# Side-chain replacements in a minibinder against a DUF4437 domain-containing protein

The binder covered a surface of the target, a DUF4437 domain-containing protein, built mostly from β-strands. This surface offered a strand edge for backbone pairing and a patch of aliphatic and aromatic side chains bordered by charged residues.

Target sequence: MASRSQDLTPLASKESMTKTGVKITYLWGSLEEGEFRGALLKFPPGVSAALSSKANTLHAVLIKGKIAYQTQSSLKALKPGSYFGSNGLHAHQLSFNDDDESFIYVRSDGEFDIILNPKP

Starting binder sequence: VDEFAGALDDEDFAKLFDLLEDDDDEEVADDLLQKIARRIVYALYKMDKDHKATIDDEEIERLVEALREAPKELRQ

The predicted pose of the binder on its target:
């Protein structure tokens, strides 16, 4: 239940959070509920994480890196330019490559959180 | 709840990053960053079927700025 930087300075100010090793930079918009914001997420290599959305709309684009995206029926290999999203409460299950940092751009109209899975 | 995933129909997206990493010319790098940012915004536009969010030059500029720092990190 540690702070997730929800008490950030105004979005006009850039901020990064590295508590879990994931850096989040809010680029524009508003953190008011129902308003859109855009954020750049930087994930360390070799992790698995849940991108947990409470937003009515969350859209994400993989900018750099390779991700294995777990759907209900399959594991999809995503490459830069791939996208995913959800409407309503949903947790996106992601496994990141071992080679390098991965970048995901998220646009949402609600709160989302990142929960890293423990390593085996 | 709806979940979806897809890909930009654009084989050149990953190539833009490859070109950026190989090129030291600041003018060329800025042009590539602009192209990358616009493609990201285009993907978001396609996903936003109700067009609830408007494509904005500020979003593109903020993406370019953020991505400009990324190539420098990759060189280290």

All structures and outcomes described here were computed, and none was measured in an experiment.

In the 76-residue starting design, a short N-terminal strand paired with the target around Tyr83 to Asn87. Three binder helices covered the neighbouring patch, including target Leu27, Val61, Ile63, Phe103 and Tyr105. Each variant was made from, and compared with, the best design so far, called the reference.

## The third helix and the paired strand

Under Ala70Ile, interaction with the target was predicted to be favoured. Position 70, in the binder's third helix, rested against target Phe103 both before and after. The larger, branched side chain probably covered that aromatic ring more fully than a methyl group could. This variant became the reference.

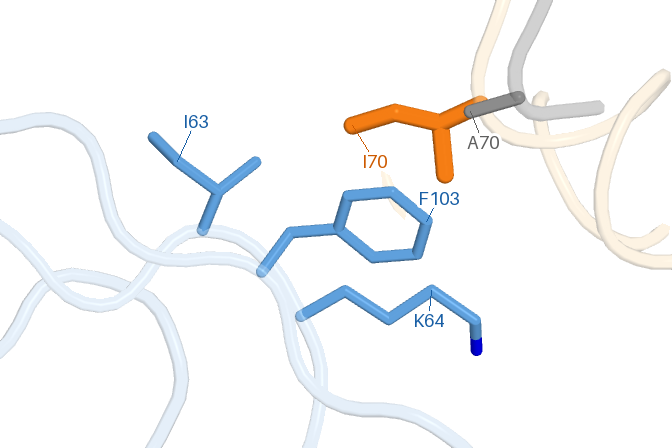
Ala70Ile is shown with the old side chain in gray, the new one in orange, and target Ile63, Lys64 and Phe103 in blue. Only one of the repeated predictions is pictured each time, with dashes for its possible hydrogen bonds; the text follows the consensus of the predictions, so the two can differ.

Under Ala7Gln, predicted affinity held steady. In the loop after the binder's strand, alanine had only grazed target Gly81, Ser82 and Tyr83. Glutamine lay against target Lys79, Gly81 and Ser82 and formed hydrogen bonds with Pro80, Gly81 and Ser82. These may only have repaid the cost of taking polar groups out of water, and alanine was kept.

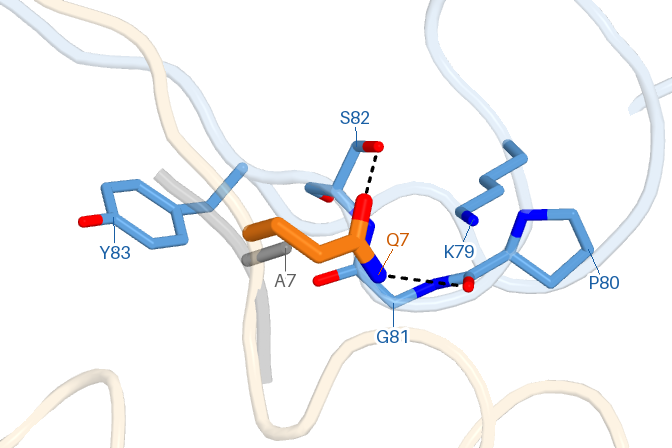
Ala7Gln is shown beside target Lys79 through Tyr83.

The computed affinity of the variant carrying Phe4Leu and Glu21Leu came out even with the reference. In the binder's strand, phenylalanine had touched target Phe84, whereas leucine was held by a backbone hydrogen bond to target Gly85, which requires no ring. Position 21, in the first helix, made no lasting target contact in either form. Neither replacement was kept.

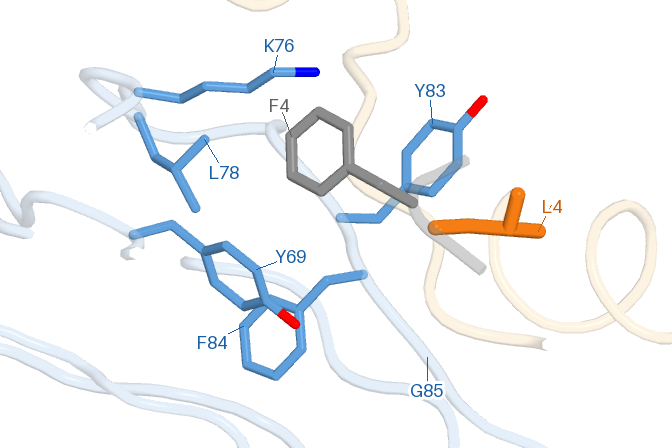
Phe4Leu is shown with target residues including Tyr83, Phe84 and Gly85.

After Leu67Gln, the binder was predicted to bind far more loosely. Leucine in the third helix had sat against target Ile63, and the variant could not be placed reliably on the target. A polar amide was probably costly at this hydrophobic contact, and leucine stayed.

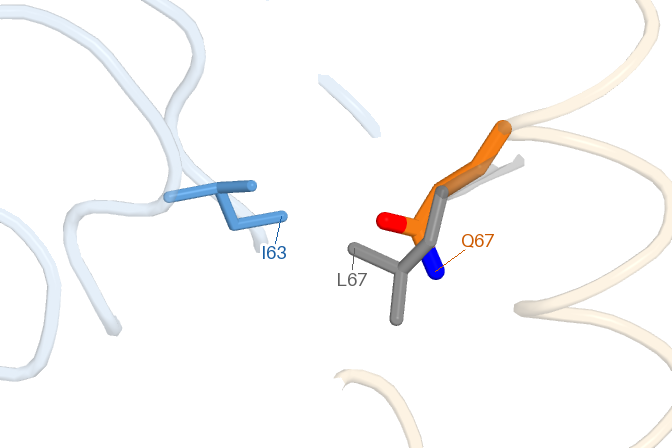
Leu67Gln is shown with target Ile63.

Making Leu63Tyr sent modelled binding sharply down. This leucine, one turn earlier in the same helix, had contacted target Tyr105. No dependable arrangement of the complex emerged with tyrosine, whose bulky, rigid ring may not have fitted the space. The reference was unchanged.

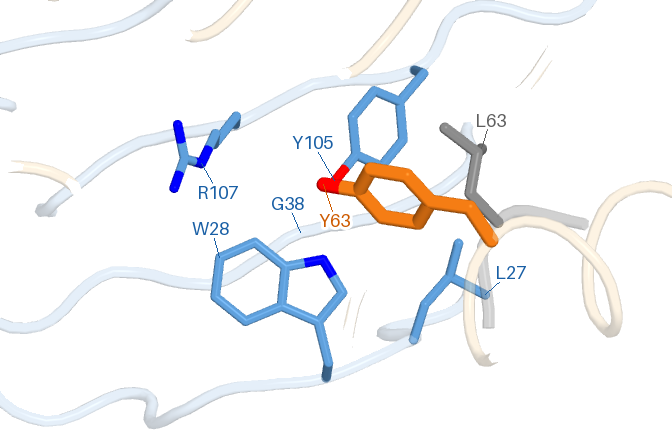
Leu63Tyr, laid onto the earlier design's pose, is shown with target Leu27, Trp28, Gly38, Tyr105 and Arg107.

Under Glu73Gln, the predicted interaction was essentially unaffected. This third-helix position lost its salt bridge to target Lys42 but stayed against target Phe103. The charge pair therefore seemed to contribute little, as is common where water competes for both partners. Glutamate was retained.

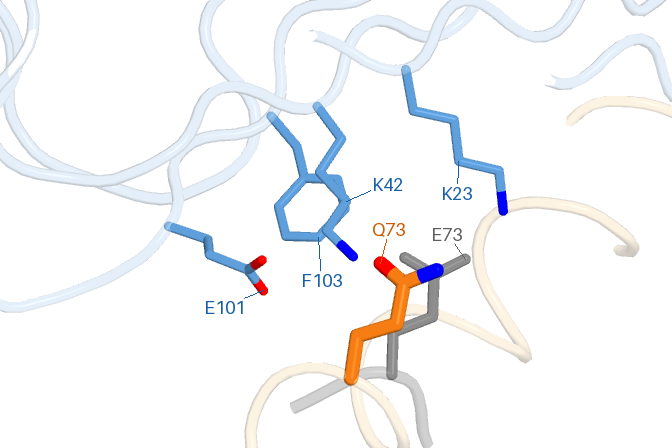
Glu73Gln is shown with target Lys23, Lys42, Glu101 and Phe103.

Under Glu3Thr together with Asp48Tyr, computed affinity went down. Glutamate in the binder's strand had brushed target Gly85 and Ser86, while threonine leaned on target His90. At loop position 48, tyrosine kept aspartate's contact with target His59 and added Phe36, Thr57 and Arg107. The broader contacts did not explain the decline, which could not be assigned to either replacement, and both were dropped.

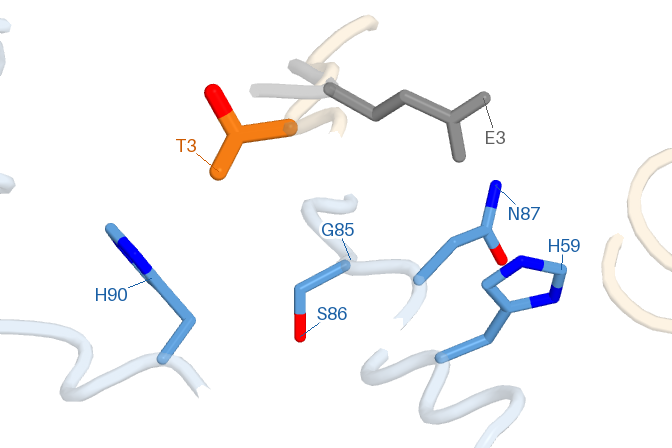
Glu3Thr is shown with target His59, Gly85, Ser86, Asn87 and His90.

The predicted affinity of the Ile70Arg variant came out behind the reference. Arginine gave up isoleucine's contact with target Phe103 and only skimmed target Lys42, a residue of like charge. This supported a preference for a nonpolar side chain here, and isoleucine remained.

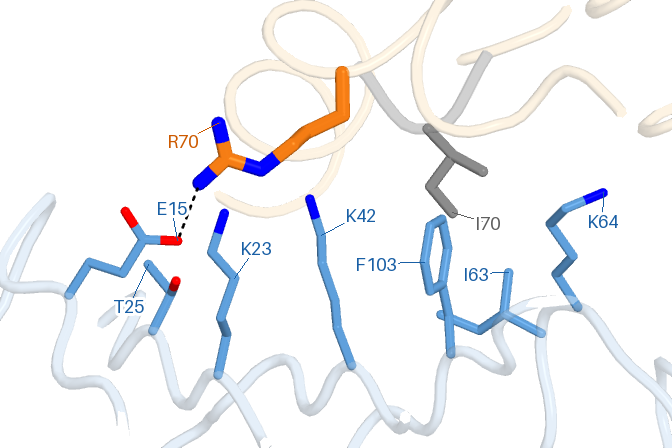
Ile70Arg is shown with target residues including Lys42, Lys64 and Phe103.

After Arg62Leu and Leu63Phe, the binder was expected to bind much more loosely. Arginine had lain against target Leu27 and Trp28, and leucine against target Tyr105, but the variant's position on the target was uncertain. The result resembled Leu63Tyr and was consistent with a ring fitting poorly at position 63, although losing the arginine could also have mattered. Neither replacement was carried forward.

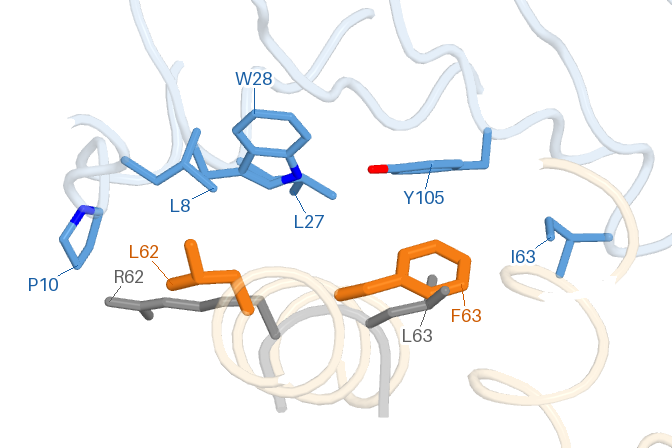
Arg62Leu and Leu63Phe are shown with target residues including Leu27, Trp28 and Tyr105.

## The target's strand edge and flanking loops

Making Leu8His left predicted binding where it was. Leucine in the binder's loop had touched target Gly81 and Tyr83, with a backbone hydrogen bond to Gly81. Histidine touched target Gly81 and Ser82, and its backbone bonded to Ser82 instead. The exchange appeared roughly even, and leucine was kept.

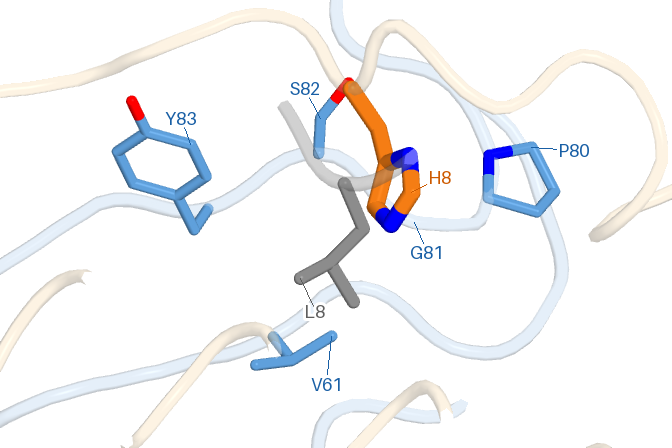
Leu8His is shown with target Val61 and Pro80 through Tyr83.

Under Gly6Glu combined with Ala43Lys, the modelled interaction was favoured. Glutamate preserved the strand's backbone pairing with target Tyr83 and added packing against that residue. In the second helix, where alanine had made no lasting contact, lysine reached target Val61 and Gly81 and hydrogen-bonded to the Gly81 backbone. Long charged side chains can serve this way because their carbon stems pack while their tips remain available to water or polar groups.

Nearby, binder Ala5 gained contact with target Tyr69 and a backbone hydrogen bond to target Lys76, while binder Leu8 shifted from target Gly81 to Ser82. This variant did not separate the two replacements, and both entered the reference.

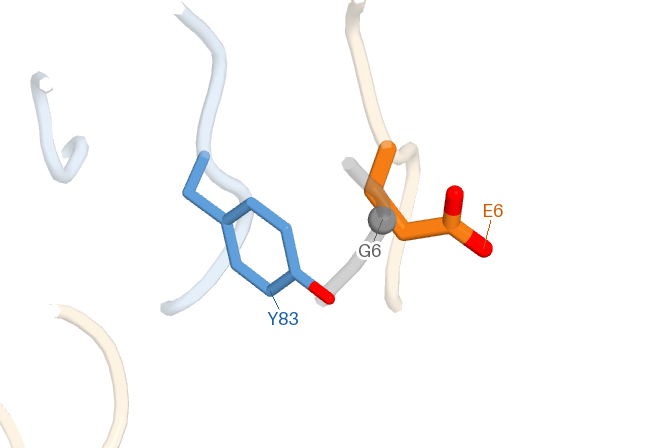
Gly6Glu is shown with target Tyr83.

Under Val1Ser, predicted affinity went up. Valine at the binder's N-terminus had scarcely reached target Asn87. Serine settled against target Gly88 and hydrogen-bonded to the backbone of target Leu89, suggesting that a small polar residue better suited this loop. The variant became the reference.

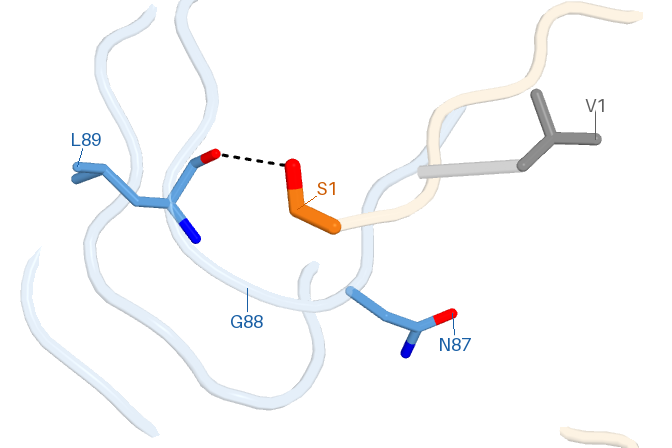
Val1Ser, with the old binder laid onto the new pose, is shown beside target Asn87, Gly88 and Leu89.

## The first two helices and the adjoining strand

The computed affinity of the Phe13Leu variant came out behind the reference. Phenylalanine in the first helix had spanned target Ile63, Pro80 and Gly81, whereas leucine reached only Gly81. Binder Phe17 picked up target Pro80 and Gly81, apparently without making up the loss, and binder Ser1 and Glu3 lost packing with target Gly88 and Tyr69, respectively. Phenylalanine was kept.

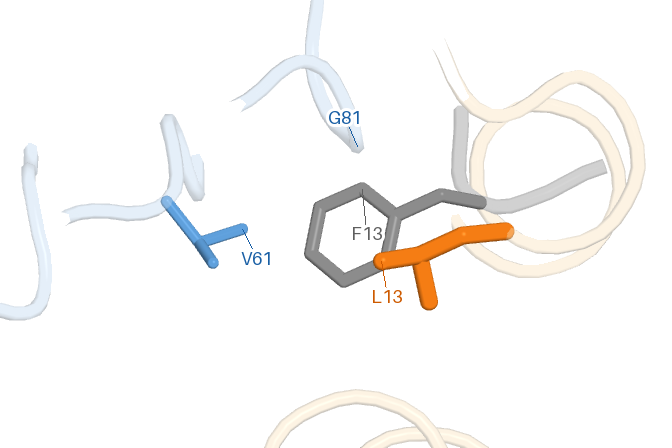
Phe13Leu, with the old binder laid onto the new pose, is shown beside target Val61 and Gly81.

After Leu44Tyr, the binder was predicted to bind about as before. Tyrosine in the second helix kept leucine's contacts with target His59, Val61, Tyr105 and Arg107 and added hydrogen bonds to the backbones of Val61 and Tyr105. However, binder Lys52 lost target Phe36 and Thr57, and binder Ala53 lost target Arg107. The gains and losses may have cancelled, and leucine stayed.

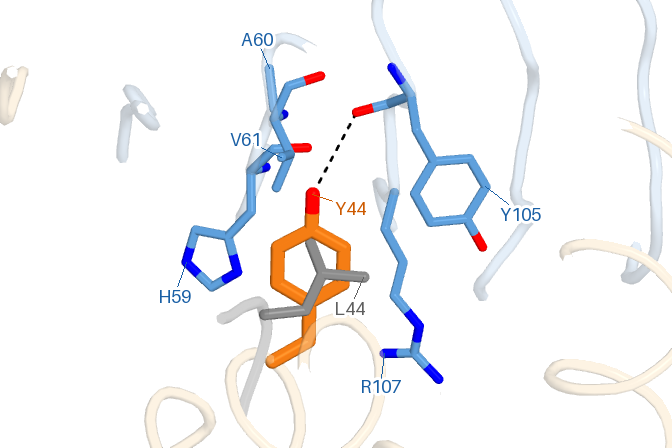
Leu44Tyr is shown with target His59, Ala60, Val61, Tyr105 and Arg107.

Making Ala7Gln in the updated reference lowered predicted binding. This time glutamine, like alanine, only grazed target Ala77, Leu78 and Ser82, without its earlier hydrogen bonds. Binder Glu3 traded target Tyr69 for a hydrogen bond to target His90, and binder Lys43 moved from target Val61 to Tyr83. The intervening replacements had perhaps altered the loop's fit, making a once neutral change costly. It was not kept.

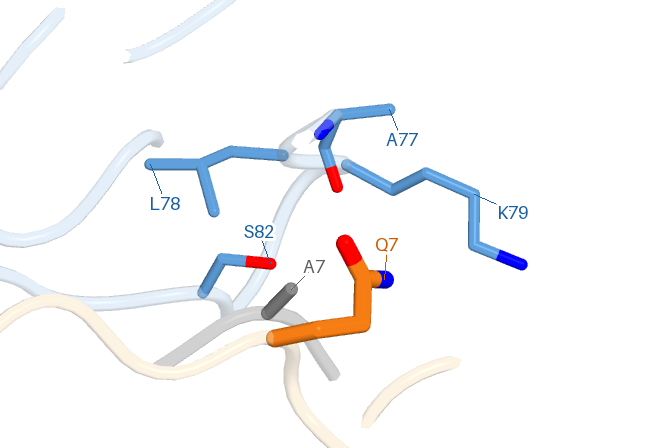
Ala7Gln is shown with target Ala77, Leu78, Lys79 and Ser82.

Under Phe13Tyr, interaction with the target was predicted to be disfavoured. Tyrosine retained target Gly81 but lost Ile63 and Pro80, as leucine had, and the salt bridge between binder Asp9 and target Lys79 disappeared. The added hydroxyl may have displaced the ring from its nonpolar seat. Phenylalanine again remained.

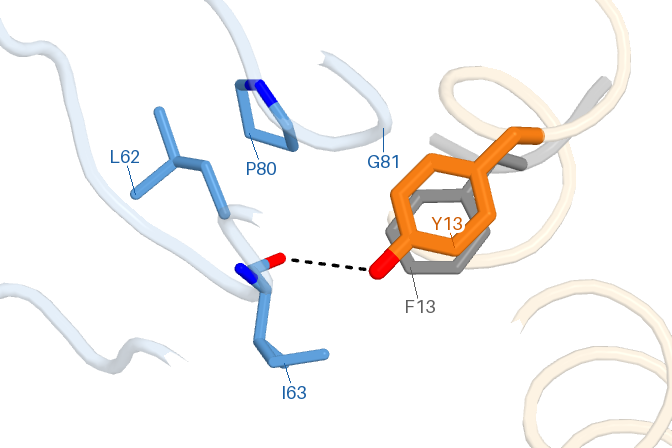
Phe13Tyr is shown with target Leu62, Ile63, Pro80 and Gly81.

Under Glu6Ala, modelled affinity went down. Alanine kept both the backbone pairing and the packing with target Tyr83, so the local contacts did not explain the result. Elsewhere, binder Glu3 exchanged target Tyr69 for a hydrogen bond to target His90, and binder Leu8 lost its bond to target Ser82. Glutamate, which was retained, may have helped to position the surrounding strand and loop.

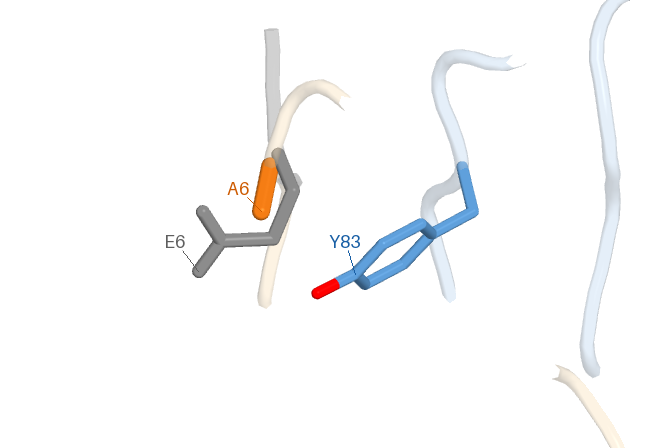
Glu6Ala is shown with target Tyr83.

The predicted affinity of the variant carrying Phe4Trp and Lys46Ala came out behind the reference. Tryptophan preserved phenylalanine's contacts with target His59, Tyr83, Phe84 and Gly85, including the backbone pairing. Position 46, in the second helix, had no persistent target contact either way. Binder Ala53 lost target Arg107, but the contacts offered no clear cause, and neither replacement could be singled out. Both were discarded.

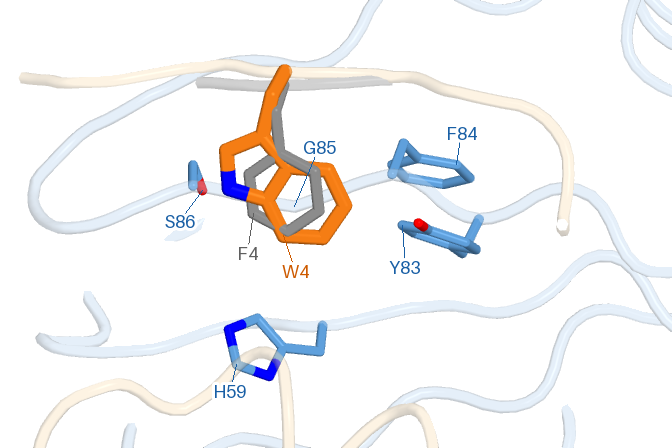
Phe4Trp is shown with target His59 and Tyr83 through Ser86.

## The interface as a whole

The best design carried Val1Ser, Gly6Glu, Ala43Lys and Ala70Ile. It was predicted to bind far better than the starting design, and its interface was modelled with confidence.

Final binder sequence: SDEFAEALDDEDFAKLFDLLEDDDDEEVADDLLQKIARRIVYKLYKMDKDHKATIDDEEIERLVEALREIPKELRQ

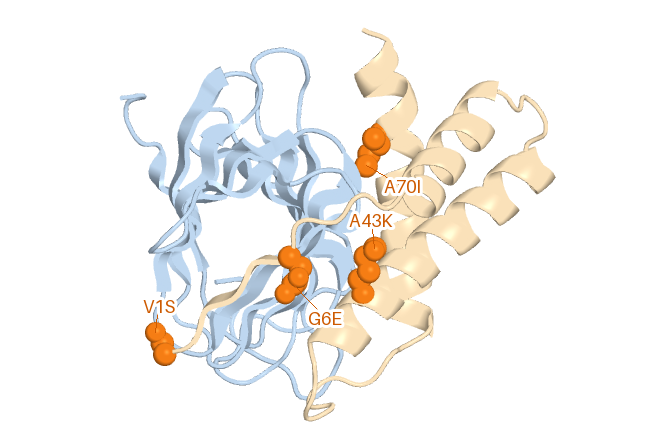
The final complex is shown with the target in pale blue, the binder in pale orange, and side chains that differ from the start as orange spheres.

The predictions favoured a binder strand whose backbone paired with target Tyr83, Gly85 and Asn87, preceded by a small hydrogen-bonding residue at position 1. They also favoured Glu6 and Lys43 together, long side chains reaching target Tyr83 and Gly81. Over the hydrophobic patch, they favoured closely fitting nonpolar residues: binder Phe13 across target Ile63 and Pro80, binder Leu63 on target Tyr105, binder Leu67 on target Ile63, and binder Ile70 on target Phe103. Binder position 44 accepted either leucine or tyrosine.

The predictions weighed most heavily against an aromatic ring at binder position 63 and a polar amide at 67. They also disfavoured arginine at 70, leucine or tyrosine at 13 and, in the final setting, alanine at 6 or glutamine at 7. Extra hydrogen bonds at positions 7 and 44 brought no predicted gain, so added contacts alone were a poor guide to a better design.